# Interface edits in a minibinder against glutathione S-transferase

The starting design is a 64-residue minibinder that lays two helices against a glutathione S-transferase from Alphaproteobacteria. All structures and effects on binding described here are computed, not measured.

Target: MTIIYHMADKHAWADAVEKGSYPGTLMDQADGFIHMSTSETIEGSAAKHRKGEENLLLLFIDSDVLGEKLIWEPARGGILFPHLYEDLKPALVAKVVPLPLDADGLHIFPKLDEV

Starting design: DEIERQIYPIRRKIRFAEERLEKAKERYNEADGSNREILAIIIRIMEEKIEELREELAELEKKQ

This is the structural model for those sequences.
């Protein structure tokens, strides 16, 4: 079991829970897949792409429940990142926690991979 | 053998991307206003990325 992560806007997530389907961020939708992260990469991704962003939730997903539409693909530097080529069903998300900002605009993460 | 190992993943990604494109088109047909305009842009980008994958696949298939 490997836990992977996604940072979702709180309001988009609430809408997805109501509808039973989460399509990813607008960038995910344009790219054609939902970007996910590992415990090793999620904090770097937040600092690089989401710094200062309020109203984020951290989603915890057991990668074993996602099937063949989850494809691990290399990014620059050869590190594999999980890309989900379908909408995410909210029922498959194992855990959802707030992802608040510190005084410097960086997100404060809980302990990861302690499921 | 090596070429075949490269082709299967690309064919799979194209199939999945086409499925996501169809869902985006369904959302576009149901959307209005600015949401419809945003979805139109998203669809155009998705189509471009699928075309890039098709070009990559065609290049690999020439080597078989």

On binder helix 1, Phe16 rests against target Glu68, Lys69, Ile71 and Tyr85. Lys13 pairs with target Glu73, Glu19 with Lys69, and Arg20 and Arg27 with Asp87. Helix 2 covers target Leu26, Gln29, Ala30 and Asp31. Each mutant is compared with its parent, the best design up to that point.

## p.Ile38Leu and p.Ile42Leu

With p.Ile38Leu and p.Ile42Leu, predicted binding drops sharply. On helix 2, residue 38 still meets target Leu26, and residue 42 still meets Gln29 and Ala30, so the contacts do not explain the loss.

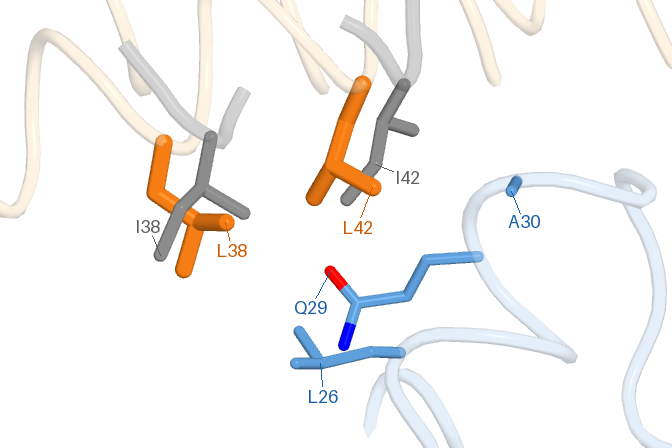
Edits p.Ile38Leu and p.Ile42Leu, with old side chains gray, new ones orange, and target Leu26, Gln29 and Ala30 blue. These views use one predicted model apiece and draw its polar contacts as dashes; the text counts only contacts that most of the models share.

## p.Phe16Arg and p.Ile42Leu

The mutant with p.Phe16Arg and p.Ile42Leu is predicted to bind far less tightly than the parent. Arg16 keeps none of the ring's packing, the binder shifts, and salt bridges to target Glu73 and Lys69 disappear. Leu42 adds contact with target Leu26. Losing aromatic cover over target Ile71 and Tyr85 is a plausible cause, but p.Ile42Leu may contribute.

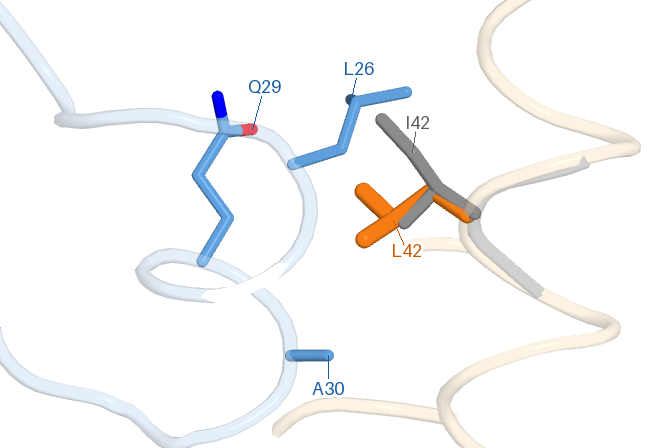
Edit p.Ile42Leu near target Leu26, Gln29 and Ala30, with the parent superimposed on the new pose.

## p.Arg12Lys and p.Lys13Ile

In a word, the prediction for p.Arg12Lys with p.Lys13Ile is better. On helix 1, residue 12 remains peripheral, while Ile13 trades the salt bridge with target Glu73 for packing against Ile71 and keeps Tyr85. A nonpolar side chain may suit this patch, though neither edit is tested alone. Both are carried forward.

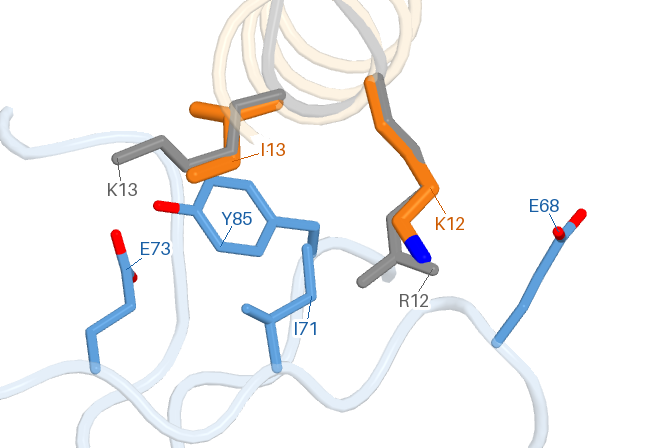
Edits p.Arg12Lys and p.Lys13Ile beside target Glu68, Ile71, Glu73 and Tyr85.

## p.Ile13Phe and p.Arg20Glu

When p.Ile13Phe and p.Arg20Glu are made, expected binding falls steeply, and no reliable complex emerges. The parent's Arg20 pairs with target Asp87 and hydrogen-bonds to the backbone of Pro23, Gly32 and Glu86. Glutamate cannot donate these bonds and would probably repel Asp87; the bulkier Phe13 may also matter.

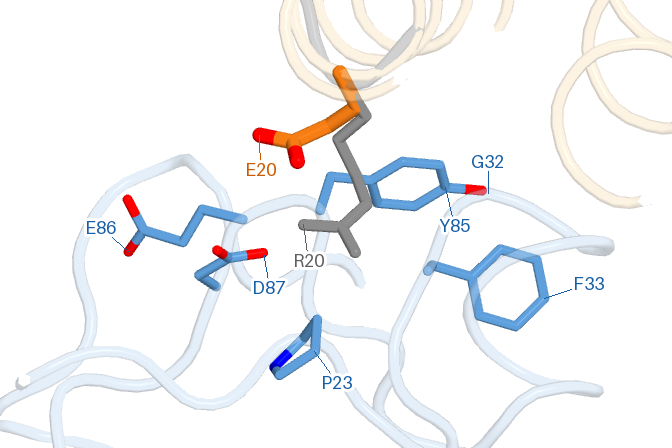
Edit p.Arg20Glu, overlaid on the parent's pose, near target Pro23, Gly32, Glu86 and Asp87.

## p.Leu39Asn and p.Met46Val

The mutant carrying p.Leu39Asn and p.Met46Val is modelled as binding less tightly than the parent. Residue 39 still grazes target Gln29 and residue 46 still meets Ala30, while binder Arg20 loses its hydrogen bond to Glu86. Both new residues favor helices less, which may unsettle helix 2.

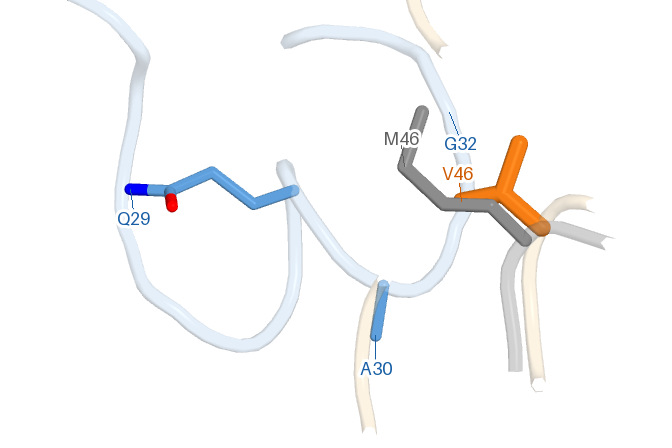
Edit p.Met46Val beside target Gln29, Ala30 and Gly32.

## p.Arg20Val and p.Leu39Asn

The computed verdict on p.Arg20Val with p.Leu39Asn is much worse. The binder cannot be placed with confidence. Valine lacks the reach and charge to engage target Asp87, a likely cause, although the effect of Asn39 is not separated.

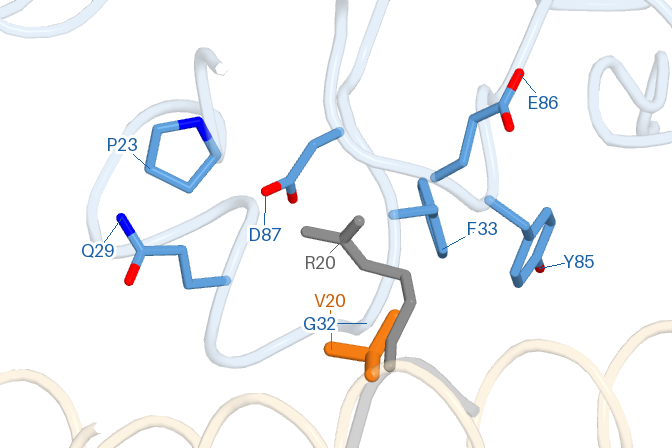
Edit p.Arg20Val, overlaid on the parent's pose, near target Pro23, Tyr85 and Asp87.

## p.Ala17Val and p.Ile38Phe

With p.Ala17Val and p.Ile38Phe, modelled binding goes down markedly. Val17 makes fuller contact with target Tyr85 and Phe38 stays on Leu26, but the binder moves. Its Arg20 loses hydrogen bonds to target Pro23 and Glu86, and its Arg27 loses the bridge to Asp87. Added bulk at either site may force the shift.

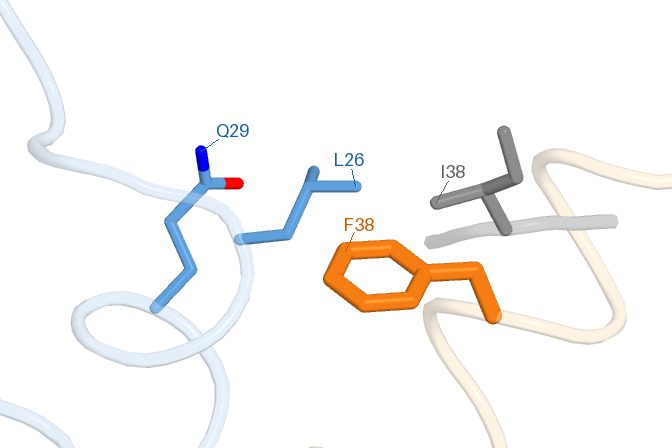
Edit p.Ile38Phe beside target Leu26 and Gln29.

## p.Arg27Asp and p.Lys49Ala

The mutant with p.Arg27Asp and p.Lys49Ala is expected to bind much more weakly than the parent, and its placement is uncertain. The edits remove the positive charges that pair with target Asp87 and Asp31, respectively. Poorer charge matching probably accounts for the loss, but each edit's share is unknown.

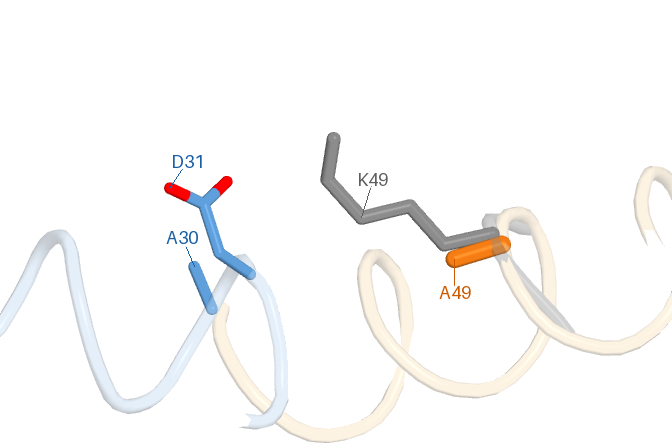
Edit p.Lys49Ala, overlaid on the parent's pose, near target Ala30 and Asp31.

## p.Ile13Tyr and p.Arg20His

In short, p.Ile13Tyr with p.Arg20His is predicted to be far worse. No dependable binding mode is found. Histidine is short and mostly neutral, so it probably cannot replace arginine at target Asp87, while tyrosine may crowd target Ile71 and Tyr85.

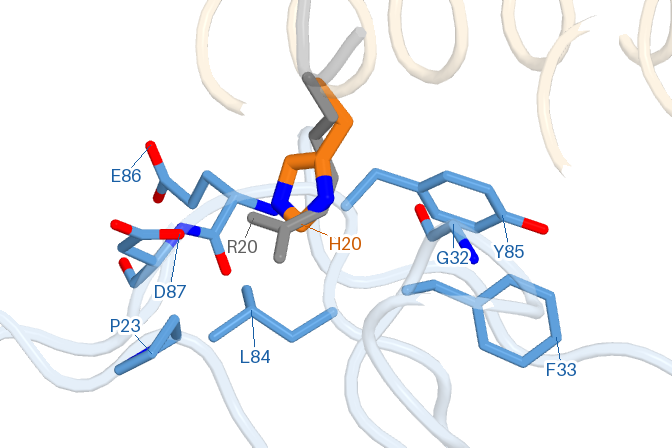
Edit p.Arg20His near target Pro23, Gly32, Tyr85 and Asp87.

## p.Arg20Asn and p.Ile42Leu

Making p.Arg20Asn and p.Ile42Leu greatly lowers predicted binding and leaves the pose unresolved. Asparagine can donate hydrogen bonds but offers no charge to target Asp87. Leu42, replacing a residue that meets target Gln29, also appears in earlier weakened mutants and may share responsibility.

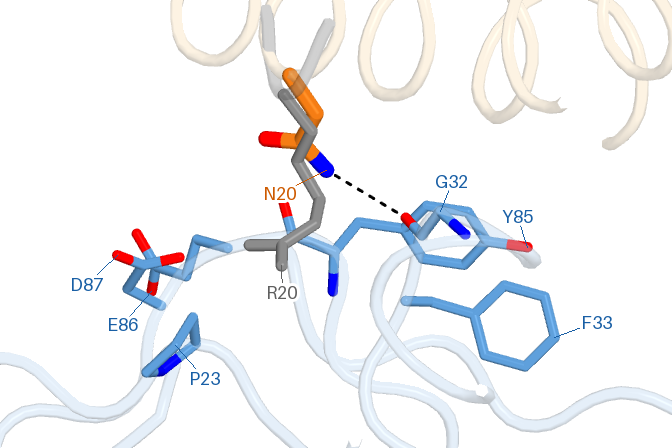
Edit p.Arg20Asn near target Pro23, Gly32, Glu86 and Asp87.

## p.Pro9Arg and p.Met46Leu

The mutant with p.Pro9Arg and p.Met46Leu is predicted to bind more tightly than the parent. Pro9 has no lasting target contact, whereas Arg9 forms a salt bridge with target Glu73. Residue 46 moves from target Ala30 to Gly32, and binder Ile42 regains Ala30, although Arg20 gives up hydrogen bonds to Gly32 and Glu86. The new charge pair, removal of a proline from helix 1, or repacking could each help. Both edits are carried forward.

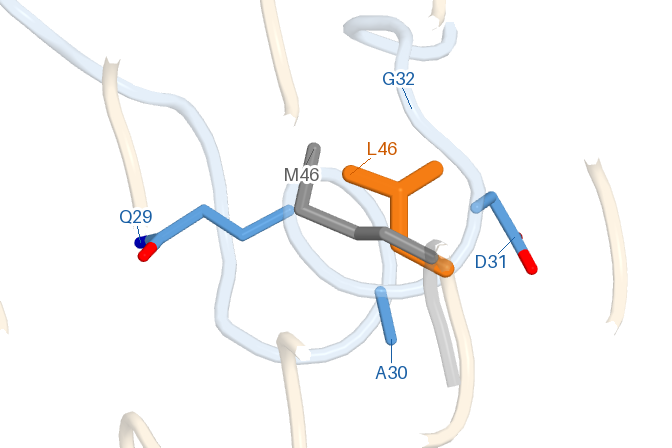
Edit p.Met46Leu beside target Gln29, Ala30, Asp31 and Gly32.

## p.Glu61Leu

In a word, the computed effect of p.Glu61Leu is neutral. Neither side chain engages the target from this site near the end of helix 2. Binder Arg9 gains a hydrogen bond to the backbone of target Trp72 without evident benefit, and the parent is retained.

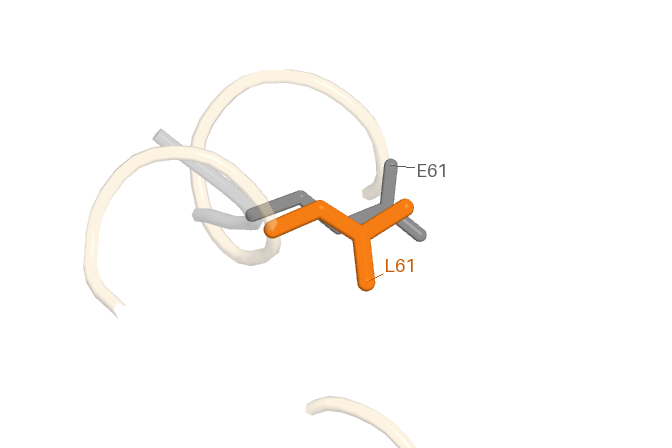
Edit p.Glu61Leu, with no target residue close enough to draw.

## p.Ala24Leu

With p.Ala24Leu, predicted binding stays about level. The longer side chain on helix 1 only brushes target Gln29. Binder Arg20 recovers its hydrogen bonds to target Gly32 and Glu86, suggesting that these add little here. The edit is not kept.

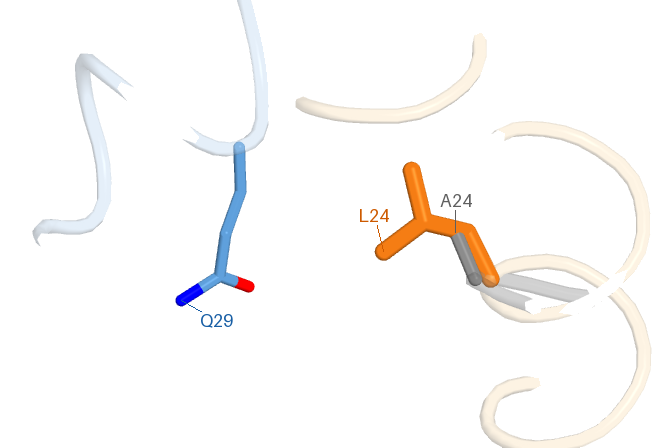
Edit p.Ala24Leu near target Gln29.

## p.Ala17Lys

The p.Ala17Lys mutant is modelled as binding more tightly than the parent. Alanine scarcely reaches target Tyr85 from helix 1, whereas lysine lies against it and hydrogen-bonds to the backbone of target Asp31. Binder Arg20 also gains packing against Gly32. A flexible chain with a polar tip seems to suit this site, offering a bond that the earlier valine cannot. The edit is carried forward.

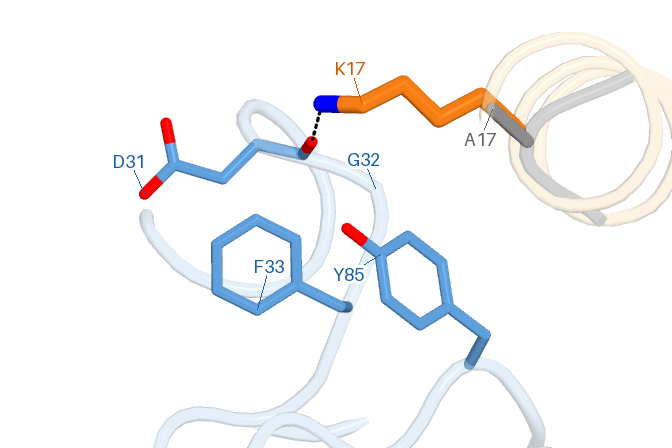
Edit p.Ala17Lys beside target Asp31, Gly32, Phe33 and Tyr85.

## p.Arg20His

The predicted verdict on p.Arg20His alone is far worse. Histidine keeps the packing against target Gly32, Tyr85 and Glu86 but loses the Asp87 salt bridge and the Pro23 hydrogen bond. Binder Leu46 also leaves Gly32. This isolated edit suggests that arginine's charged tip is important, consistent with every other replacement at position 20.

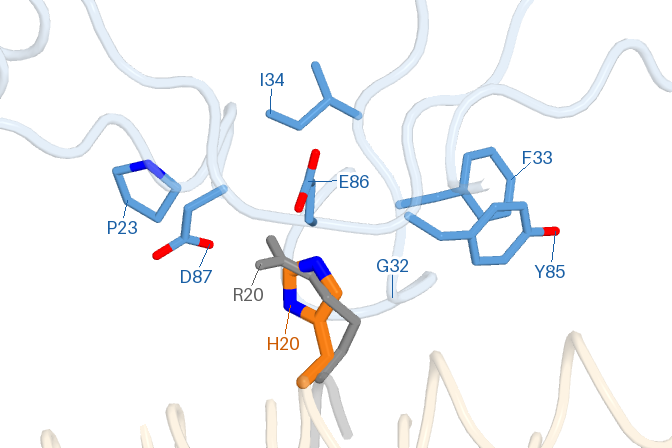
Edit p.Arg20His among target Pro23, Gly32, Tyr85, Glu86 and Asp87.

## p.Glu19Leu and p.Ile45His

When p.Glu19Leu and p.Ile45His are made, expected binding goes down. Leu19 loses the salt bridge to target Lys69. His45 still meets target Ala30, but binder Lys49 no longer packs against Ala30 and Asp31. Either the missing charge pair or a polar ring over alanine could be responsible.

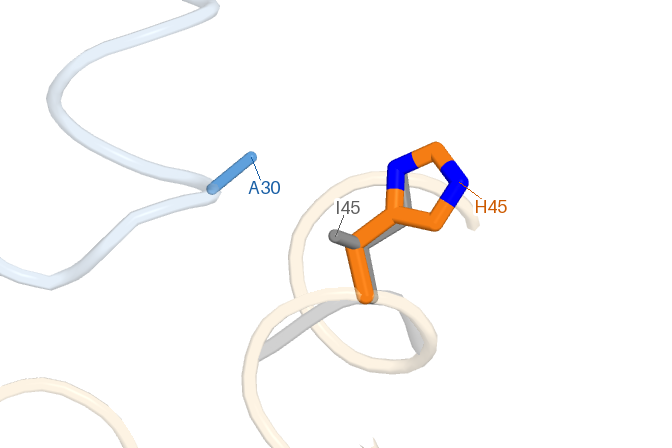
Edit p.Ile45His beside target Ala30.

## p.Ile45Leu

The p.Ile45Leu mutant is predicted to bind about as tightly as the parent. Both side chains cover target Ala30, whose methyl group apparently accepts either aliphatic shape. The parent is unchanged.

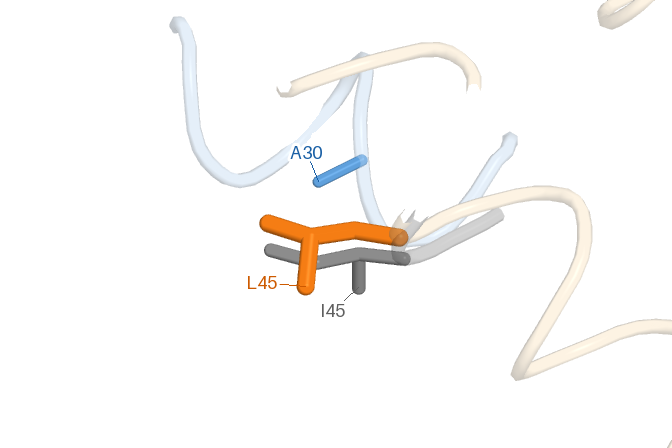
Edit p.Ile45Leu beside target Ala30.

## p.Ile13Trp and p.Arg27Tyr

In sum, p.Ile13Trp with p.Arg27Tyr is computed to be much worse, with no trustworthy pose. Arg27 in the parent rests on target Pro23 and makes a salt bridge with Asp87 that tyrosine cannot form. Tryptophan may also be too large beside target Tyr85.

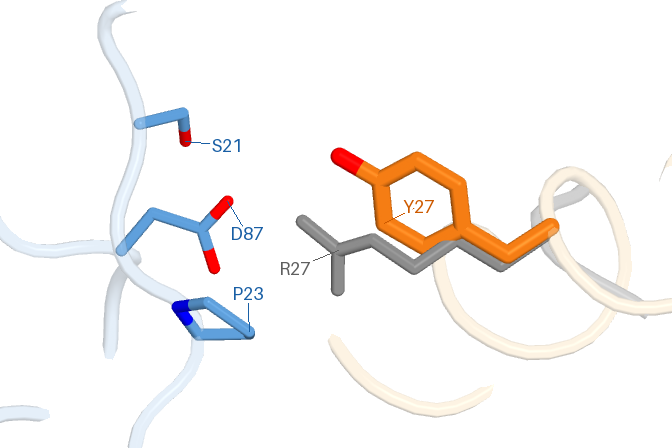
Edit p.Arg27Tyr, overlaid on the parent's pose, near target Ser21, Pro23 and Asp87.

## The resulting design

The best design combines p.Pro9Arg, p.Arg12Lys, p.Lys13Ile, p.Ala17Lys and p.Met46Leu. Its predicted binding is far better than that of the starting design, and its interface is modelled with confidence.

Final sequence: DEIERQIYRIRKIIRFKEERLEKAKERYNEADGSNREILAIIIRILEEKIEELREELAELEKKQ

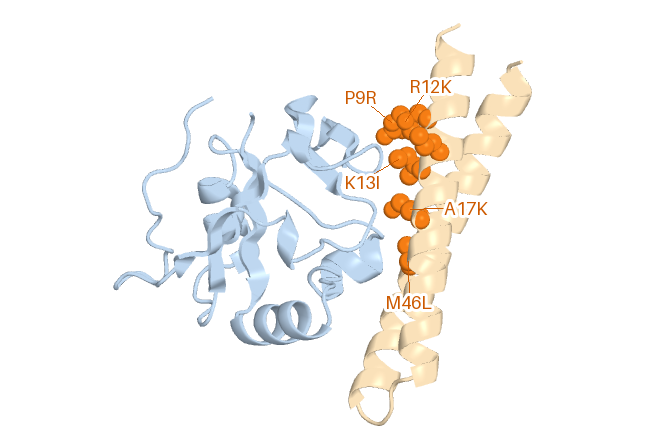
The final complex, with the target pale blue, the binder pale orange, and side chains that differ from the start as orange spheres.

## What the target favors

The predictions favor long, positively charged side chains facing the target's acidic residues. The clearest case is binder Arg20, which reaches target Asp87 and the Pro23 backbone. Lys17, against target Tyr85 and the Asp31 backbone, is also supported by a single edit. Paired edits give less direct support to binder Arg9, Arg27 and Lys49, opposite target Glu73, Asp87 and Asp31, and to binder Glu19 opposite Lys69.

Among these polar contacts, the models favor nonpolar packing: binder Ile13 and Phe16 around target Tyr85, and Ile38, Ile42, Ile45 and Leu46 along the target stretch from Leu26 to Gly32. Position 45 accepts leucine equally well, and leucine at 24 or 61 adds nothing evident.

Above all, the predictions argue against replacing Arg20. Aromatic residues at 13 or 38, leucine at 38 or 42, arginine at 16, valine at 17 or 46, asparagine at 39, histidine at 45, and loss of the existing charges at 19, 27 or 49 also warrant caution, although each is tested only alongside another edit.